A nanobody against a bacterial DNA polymerase beta domain protein

The target was the DNA polymerase beta domain region of a bacterial protein, possibly one domain of a longer chain. Its binding site lay mainly on two helices and combined a largely nonpolar patch with charged surroundings.

Target sequence: MERKIIKEVIERVLKSAGVEIDKLILFGSRARGDYKKYSDWDLLIVTKKGLSRKERQKLAHLIRKELAEYFIDGDIIIKSEEEIQKRKDVIGSIIKSAVKEGVIL

Starting nanobody sequence: QVQLVETGGGLVQAGGSLRLSCATSGFDVDFSLTGWYRQAPGKERELVASIHILGSTDYADSVKGRFTISRDNAKNTISLEMNSLKPDDTAVYYCNIKLVSGRNKQNWGQGTQVTVSS

Here is the predicted structure of the unmutated complex.
């Protein structure tokens, strides 16, 4: 099942990077069940500590590359626990949407 | 085809220094978990030092303060600078790469012998 593959890939990459994960949230159409055949997998990775923009870009690149080997198109957002707390109630934010309708994997 | 070639081993007296080098090919060291392991006769292979993908390092307690791991992305090399060597550091030292791919977990070199005489 794609959800199991996604979890395994993300955990492997973050462990190899020395980054501790708090939780992994699937959101968007794949979480709601109203996706189309080629819909992206919208993924929010919540880390325990903050990462720089360059660090987040490097990890997202690696995760997308590894998921592509399984024919999974991932749209990756990486945020810390602190960033999530600041943004979870902001109207119109992707963070609020992911927290409200997401599925923890 | 991932290839790893260790160099720089040899015989050294206690208190001396050595610098090990690992030439790599077939992948980008900047995007891999890389490290050095060692194996003494009759013992299991143990981690000596590693560099995570984002650049943080880990060291075995027995080598902290004496050994330094580094990588040079432009040259695709991983190095281990060993200072204040002790007879207990005698072992075959192996360069190791852990790819993030689910099919290729670890790749090992042939090793280089380090012998520390008292």
């Amino acid at each position: 099942m794609e959800r199991k593959i996604i979890k395994e890939v993300i955990e492997r990459v973050l462990k190899s990077a020395g980054v501790e994960i708090d939780k992994l949230i699937l959101f968007g159409s794949r979480a709601r069940g109203d996706y189309k055949k080629y819909s992206d997998w919208d993924l929010l990775i919540v880390t325990k500590k903050g990462l720089s923009r360059k660090e987040r870009q490097k990890l997202a690149h690696l995760i997308r590359k590894e998921l592509a080997e399984y024919f999974i198109d991932g749209d990756i957002i990486i945020k810390s626990e602190e960033e999530i707390q600041k943004r979870k109630d902001v109207i119109g934010s992707i963070i609020k949407s992911a927290v409200k309708e997401g599925v923890i994997l | 085809q991932v290839q790893l070639v260790e160099t720089g081993g040899g015989l050294v007296q206690a208190g001396g220094s050595l610098r090990l080098s690992c030439a790599t090919s077939g992948f980008d060291v900047d995007f891999s978990l890389t490290g050095w392991y060692r194996q003494a006769p009759g013992k299991e292979r143990e981690l000596v030092a590693s560099i995570h993908i984002l650049g943080s390092t880990d060291y075995a307690d027995s080598v902290k303060g004496r050994f330094t791991i580094s990588r040079d992305n432009a040259k695709n090399t991983i190095s281990l600078e060993m200072n204040s060597l002790k007879p207990d550091d005698t072992a075959v030292y192996y360069c190791n790469i852990k790819l993030v791919s689910g099919r290729n977990k670890q790749n090992w070199g042939q090793g280089t012998q380090v012998t520390v005489s008292s």

On the target, one helix supplied R12, V13, K15, S16 and A17, followed by the loop residue G18. The other supplied E55, K58, L59, L62, K65, E66 and E69. Numbering ran sequentially along each chain, not by an antibody scheme, and all mutations were in the binder. Every structure and binding effect described here was computed, and none was measured.

The starting nanobody served as the first working design. The first candidate changed S to R at position 101 and G to R at position 102, both in the CDR3 loop. S101 had grazed target R12 and E66, and the G102 backbone had hydrogen bonded to E66. The pair was predicted to make a looser binder and was dropped. No reliable pose emerged to explain why, although replacing a glycine can restrict the shapes a loop adopts.

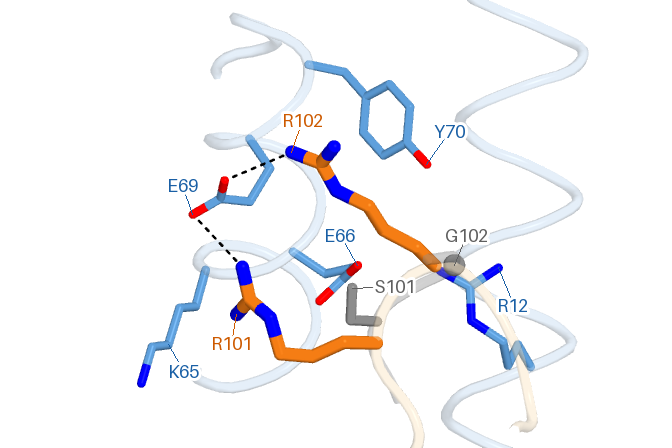
S to R at position 101 and G to R at position 102, with old side chains gray, new ones orange, and target residues including R12, E66 and E69 blue. Throughout, dashed lines are the polar contacts of just the one model drawn; some don't hold up in repeat predictions, and the text doesn't count them.

Next came F to D at position 31 in CDR1 and H to N at position 52 in CDR2. F31 had rested on target K58 and L62, and H52 on S16, A17 and G18. The model estimated little change in binding, so neither was kept. D31 formed a salt bridge with K58, and N52 hydrogen bonded to the A17 backbone. Losses elsewhere may have offset these gains: binder D30 lost its salt bridge to K58, L33 its contact with S16, and I53 its backbone hydrogen bond to S16.

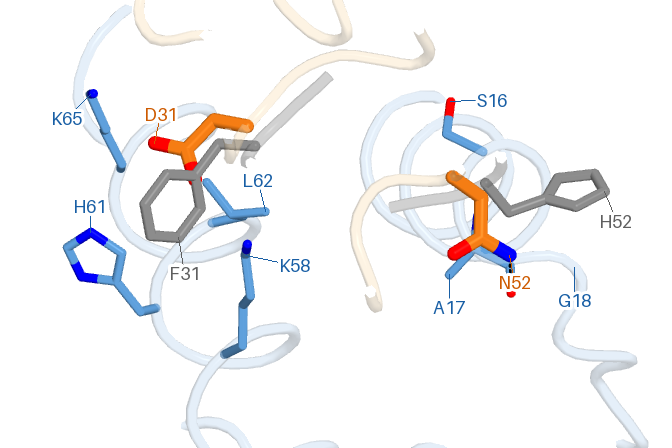
F to D at position 31 and H to N at position 52, near target A17, K58 and L62.

Another candidate combined D to S at position 30 with S to Y at position 101. D30 had held target K58 by a salt bridge and a backbone hydrogen bond, while S101 scarcely reached R12 and E66. The computed consequence was a gain, and this became the working design. S30 kept the hydrogen bond, and Y101 lay against target K65 and E66. The added packing plausibly outweighed the lost salt bridge and two hydrogen bonds lost elsewhere, but neither mutation was tested alone.

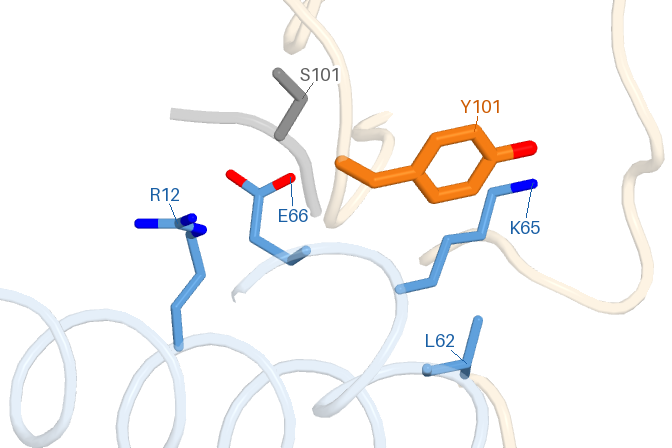
S to Y at position 101, near target R12, L62, K65 and E66.

A broader candidate changed L to F at position 33, I to L at position 53, S to P at position 56 and K to R at position 105. L33 had touched target S16, and I53 had nestled among S16, A17, K58 and L62. S56 had skimmed A17 and G18, and K105 had paired with E66 close to R12. The predicted verdict was a large loss, and the set was discarded. With no dependable pose, the cause could not be assigned.

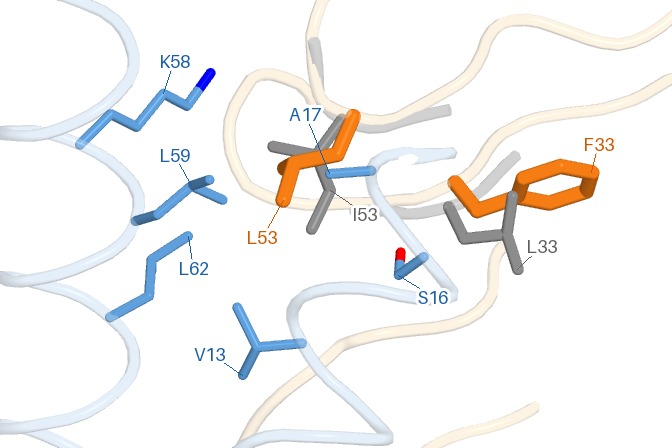
I to L at position 53 and L to F at position 33, near target S16, A17, K58 and L62.

S to N at position 56 was then paired with V to W at position 100. S56 had only brushed target A17 and G18, whereas V100 had leaned on V13 and L62. The prediction was a much worse binder, which was set aside. Its placement was uncertain, but tryptophan may have been too large for the space valine occupied.

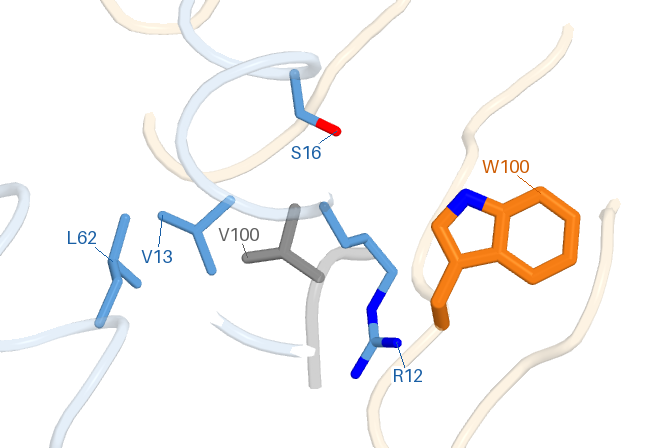
V to W at position 100, overlaid on the earlier design's pose near target V13 and L62.

F to D at position 31 returned alone, replacing the ring that lay on target K58 and L62. This was predicted to make a tighter binder and was carried forward. D31 formed a salt bridge with K58 while still touching L62, and binder S30 gained a hydrogen bond to K58. A carboxylate apparently suited this lysine better than a ring did. The earlier neutral result may have reflected the accompanying N52 or the different background, which included D30.

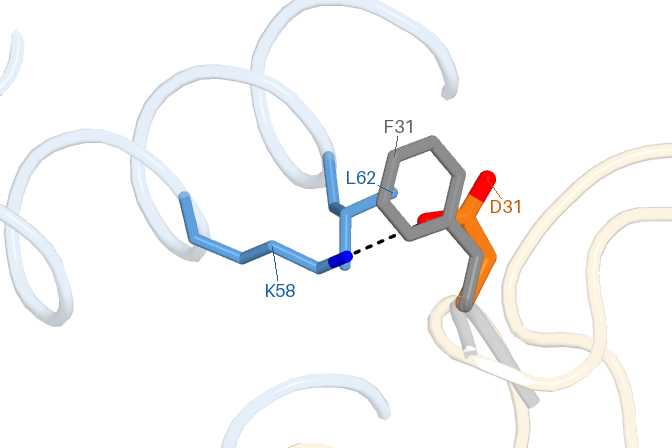
F to D at position 31, beside target K58 and L62.

The next candidate made H to T at position 52, K to L at position 98, L to I at position 99 and Y to R at position 101. H52 had covered target S16 through G18, and Y101 had covered L62, K65 and E66. K98 and L99 had no persistent contacts. The model estimated improved binding, and all four entered the working design. T52 touched A17, L98 stayed off the target, and I99 met R12 and K15. R101 formed salt bridges with E66 and E69 despite lying against the like-charged R12, and binder D31 gained one with K65. Better charge pairing was a plausible reason, though the credit could not be divided.

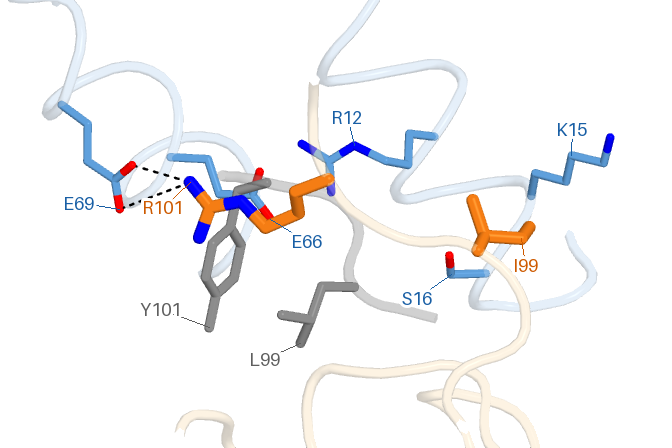
Y to R at position 101 and L to I at position 99, with the old binder overlaid on the new pose near target R12, K15, E66 and E69.

D to L at position 31 was tried with L to Y at position 33. D31 had touched target L62 and paired with K65, and L33 had rested on S16. The modelled effect on complex formation was a loss, so the working design stood. L31 lay against K58, and Y33 stayed on S16. Removing the acid near two target lysines probably hurt, though the larger tyrosine could also have contributed.

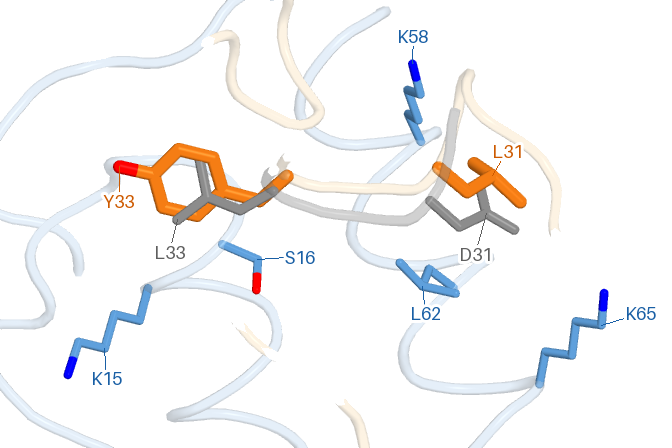
D to L at position 31 and L to Y at position 33, near target S16, K58, L62 and K65.

Then came L to E at position 33 and R to S at position 101. L33 had contacted target S16, and R101 had bridged E66 and E69. The computed verdict was a heavy loss, and both were dropped. E33 still touched S16, while S101 made only a hydrogen bond to R12. The missing salt bridges likely mattered, perhaps along with the cost of putting a charge where leucine had packed.

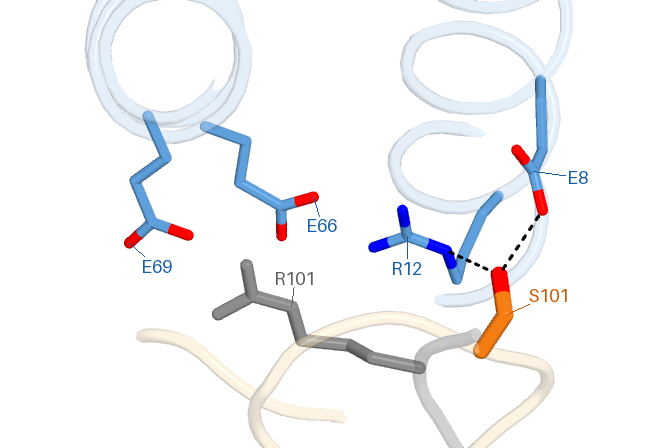
R to S at position 101, near target R12, E66 and E69.

Another candidate changed T to I at position 52, I to W at position 53, L to K at position 54 and R to E at position 101. All three CDR2 residues had touched target A17, with I53 also on S16 and K58 and L54 on E55 and L59. R101 had paired with E66 and E69. The result was a far worse predicted binder, which was rejected. No pose could be trusted, but crowding in CDR2 and an acid facing two glutamates were reasonable suspects.

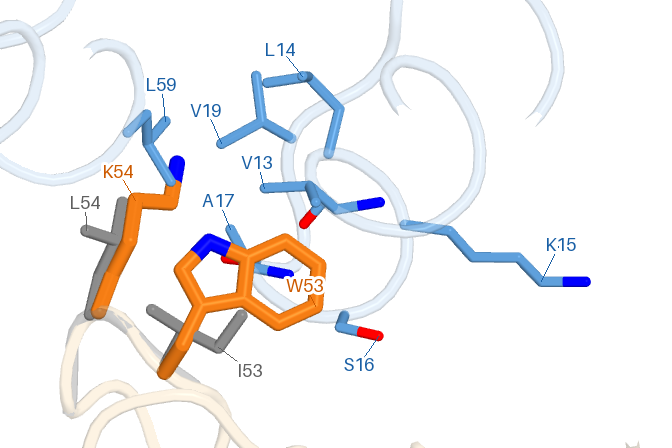
I to W at position 53 and L to K at position 54, overlaid on the earlier design's pose near target S16, A17 and L59.

The following set was S to D at position 30, I to K at position 53, V to I at position 100 and R to P at position 101. The backbones of S30 and I53 had hydrogen bonded to target K58 and S16 respectively, V100 had grazed R12, and R101 had held E66 and E69. These were predicted to make a much looser binder and were not kept. The pose was unresolved, but burying a lysine and losing the arginine's charge could each have been costly.

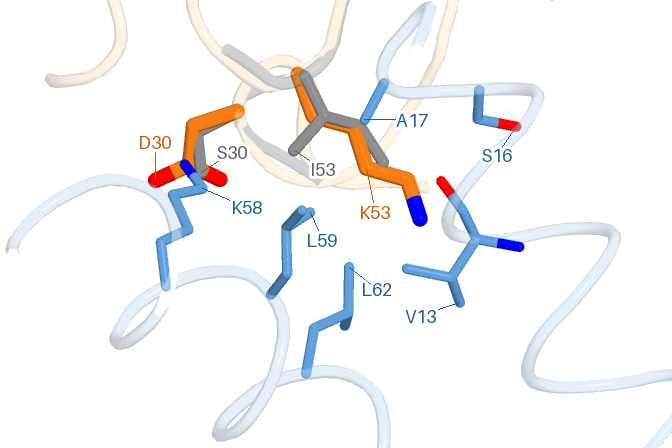
I to K at position 53 and S to D at position 30, overlaid on the earlier design's pose near target S16, K58 and L62.

D to T at position 28 was combined with I to L at position 99. D28 had no lasting target contact, and I99 had lain on target R12 and K15. The model estimated stronger binding, and this became the working design. T28 remained off the target and L99 touched the same two residues, while binder S30 lost its backbone hydrogen bond to K58 and D31 its salt bridge to K65. The contacts did not explain the gain.

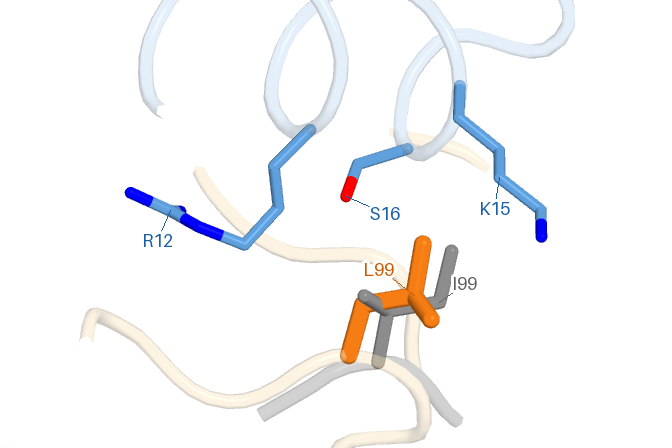
I to L at position 99, near target R12, K15 and S16.

L to F at position 54 replaced a leucine seated on target A17, E55 and L59. The predicted consequence was essentially no difference, so leucine stayed. F54 kept those contacts and also reached K58, suggesting room for a ring but little benefit from one.

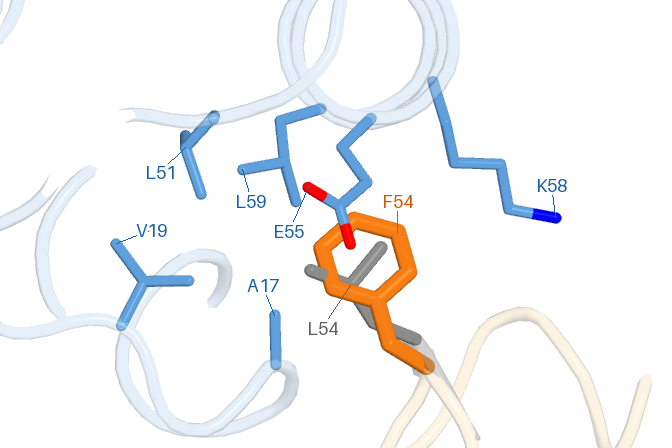
L to F at position 54, near target A17, E55, K58 and L59.

L to W at position 54 came with R to N at position 101, altering the residue on target A17, E55 and L59 and the one paired with E66 and E69. The modelled verdict was a large loss, and the pair was discarded. No convincing pose was found. Asparagine could not supply salt bridges, and tryptophan may have exceeded the space that accepted phenylalanine.

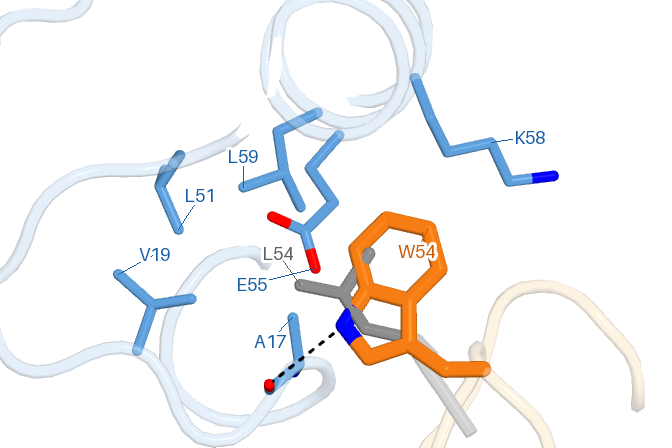
L to W at position 54, near target A17, E55, K58 and L59.

R to L at position 101 was made alone, replacing the side chain that lay along target R12 and bridged E66 and E69. The prediction was a worse binder, and arginine was retained. L101 settled on R12 and V13 instead, and binder L99 lost its contact with R12. Nonpolar packing apparently could not substitute for pairing with the glutamates.

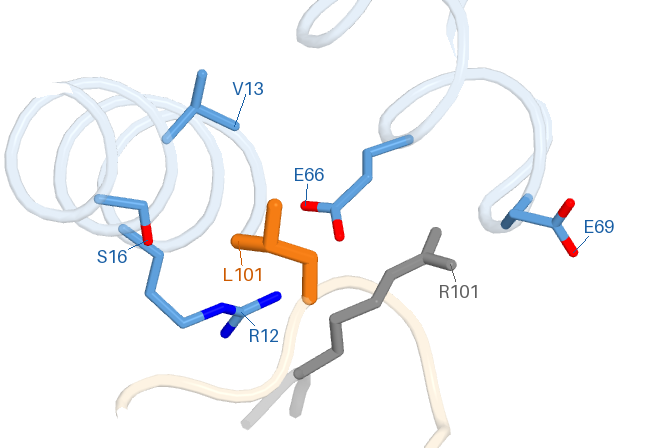
R to L at position 101, near target R12, V13, E66 and E69.

D to E at position 31 was paired with L to Y at position 54. D31 had a salt bridge to target K58 and touched L62, while L54 sat on A17, E55 and L59. Together they were predicted to make a far looser binder and were dropped. There was no reliable pose. Since phenylalanine had been tolerated, the tyrosine hydroxyl or the longer acid seemed likelier causes than the ring itself.

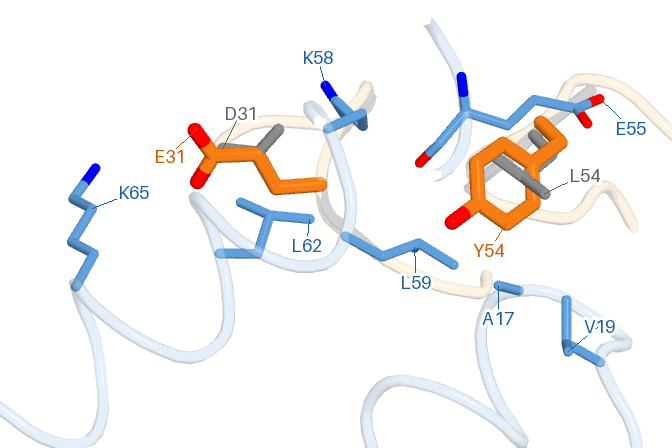
L to Y at position 54 and D to E at position 31, overlaid on the earlier design's pose near target E55, K58, L59 and L62.

Next were L to A at position 33 and L to I at position 99. L33 had touched target S16, and L99 had touched R12 and K15. The model estimated sharply diminished binding, so both leucines stayed. A33 still met S16, and I99 added S16 to the existing contacts, leaving the loss largely unexplained. Because isoleucine had served in an earlier working design, reduced bulk at position 33 was the stronger suspect.

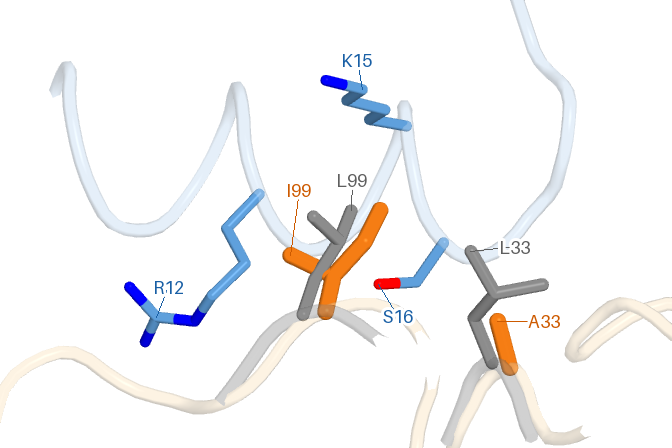
L to I at position 99 and L to A at position 33, near target R12, K15 and S16.

R to K at position 101 exchanged the residue lying on target R12 and bridging E66 and E69. The computed effect was about neutral, and arginine remained. K101 still touched R12 and E66 but formed a salt bridge only with E69, and binder S30 regained its backbone hydrogen bond to K58. A long, positive side chain seemed to matter more than arginine specifically.

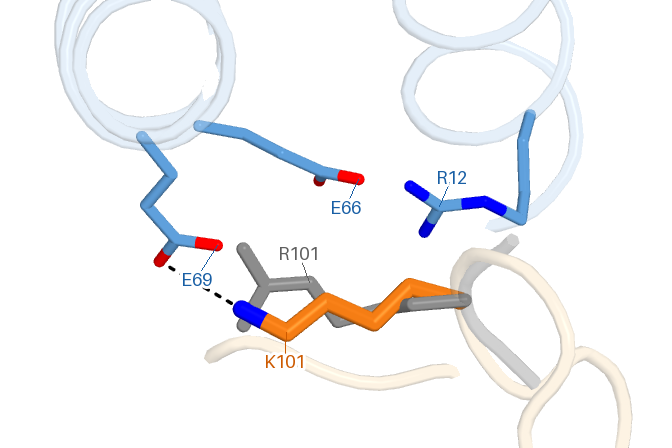
R to K at position 101, near target R12, E66 and E69.

The best design overall differed from the start by carrying T28, S30, D31, T52, L98 and R101, with position 99 back at its original leucine. It was predicted to bind far better than the starting nanobody, and its interface was modelled with confidence.

Final sequence: QVQLVETGGGLVQAGGSLRLSCATSGFTVSDSLTGWYRQAPGKERELVASITILGSTDYADSVKGRFTISRDNAKNTISLEMNSLKPDDTAVYYCNILLVRGRNKQNWGQGTQVTVSS

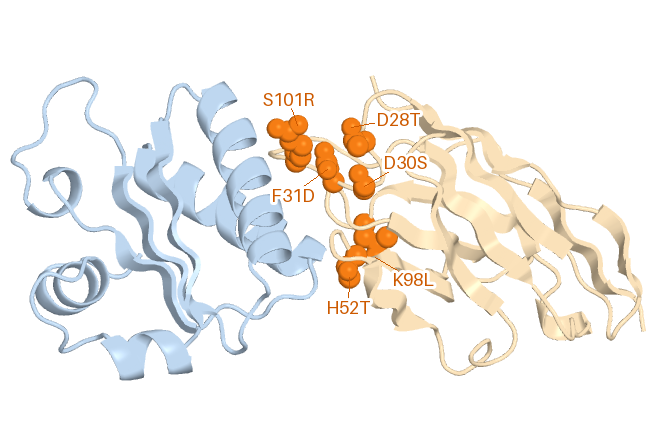
The whole final complex, with the target pale blue, the binder pale orange, and side chains that differ from the start as orange spheres.

The predictions favored a nonpolar core flanked by complementary charges. In the core, binder I53 lay among target S16, A17, K58 and L62 and hydrogen bonded backbone to backbone with S16. Leucine or phenylalanine at position 54 covered A17, E55 and L59, supported by T52 on A17, L33 on S16, and L99 on R12 and K15. On the flanks, the best-supported preferences were aspartate at position 31 facing target K58, and arginine or lysine at position 101 facing E66 and E69.

The predictions argued most directly against giving up the positive charge at position 101. They also disfavored candidates that replaced L33, I53 or G102, put leucine or glutamate at position 31, put tryptophan, tyrosine or lysine at position 54, or enlarged V100. Those mutations were only seen in combinations, so each remained a caution rather than an established cause.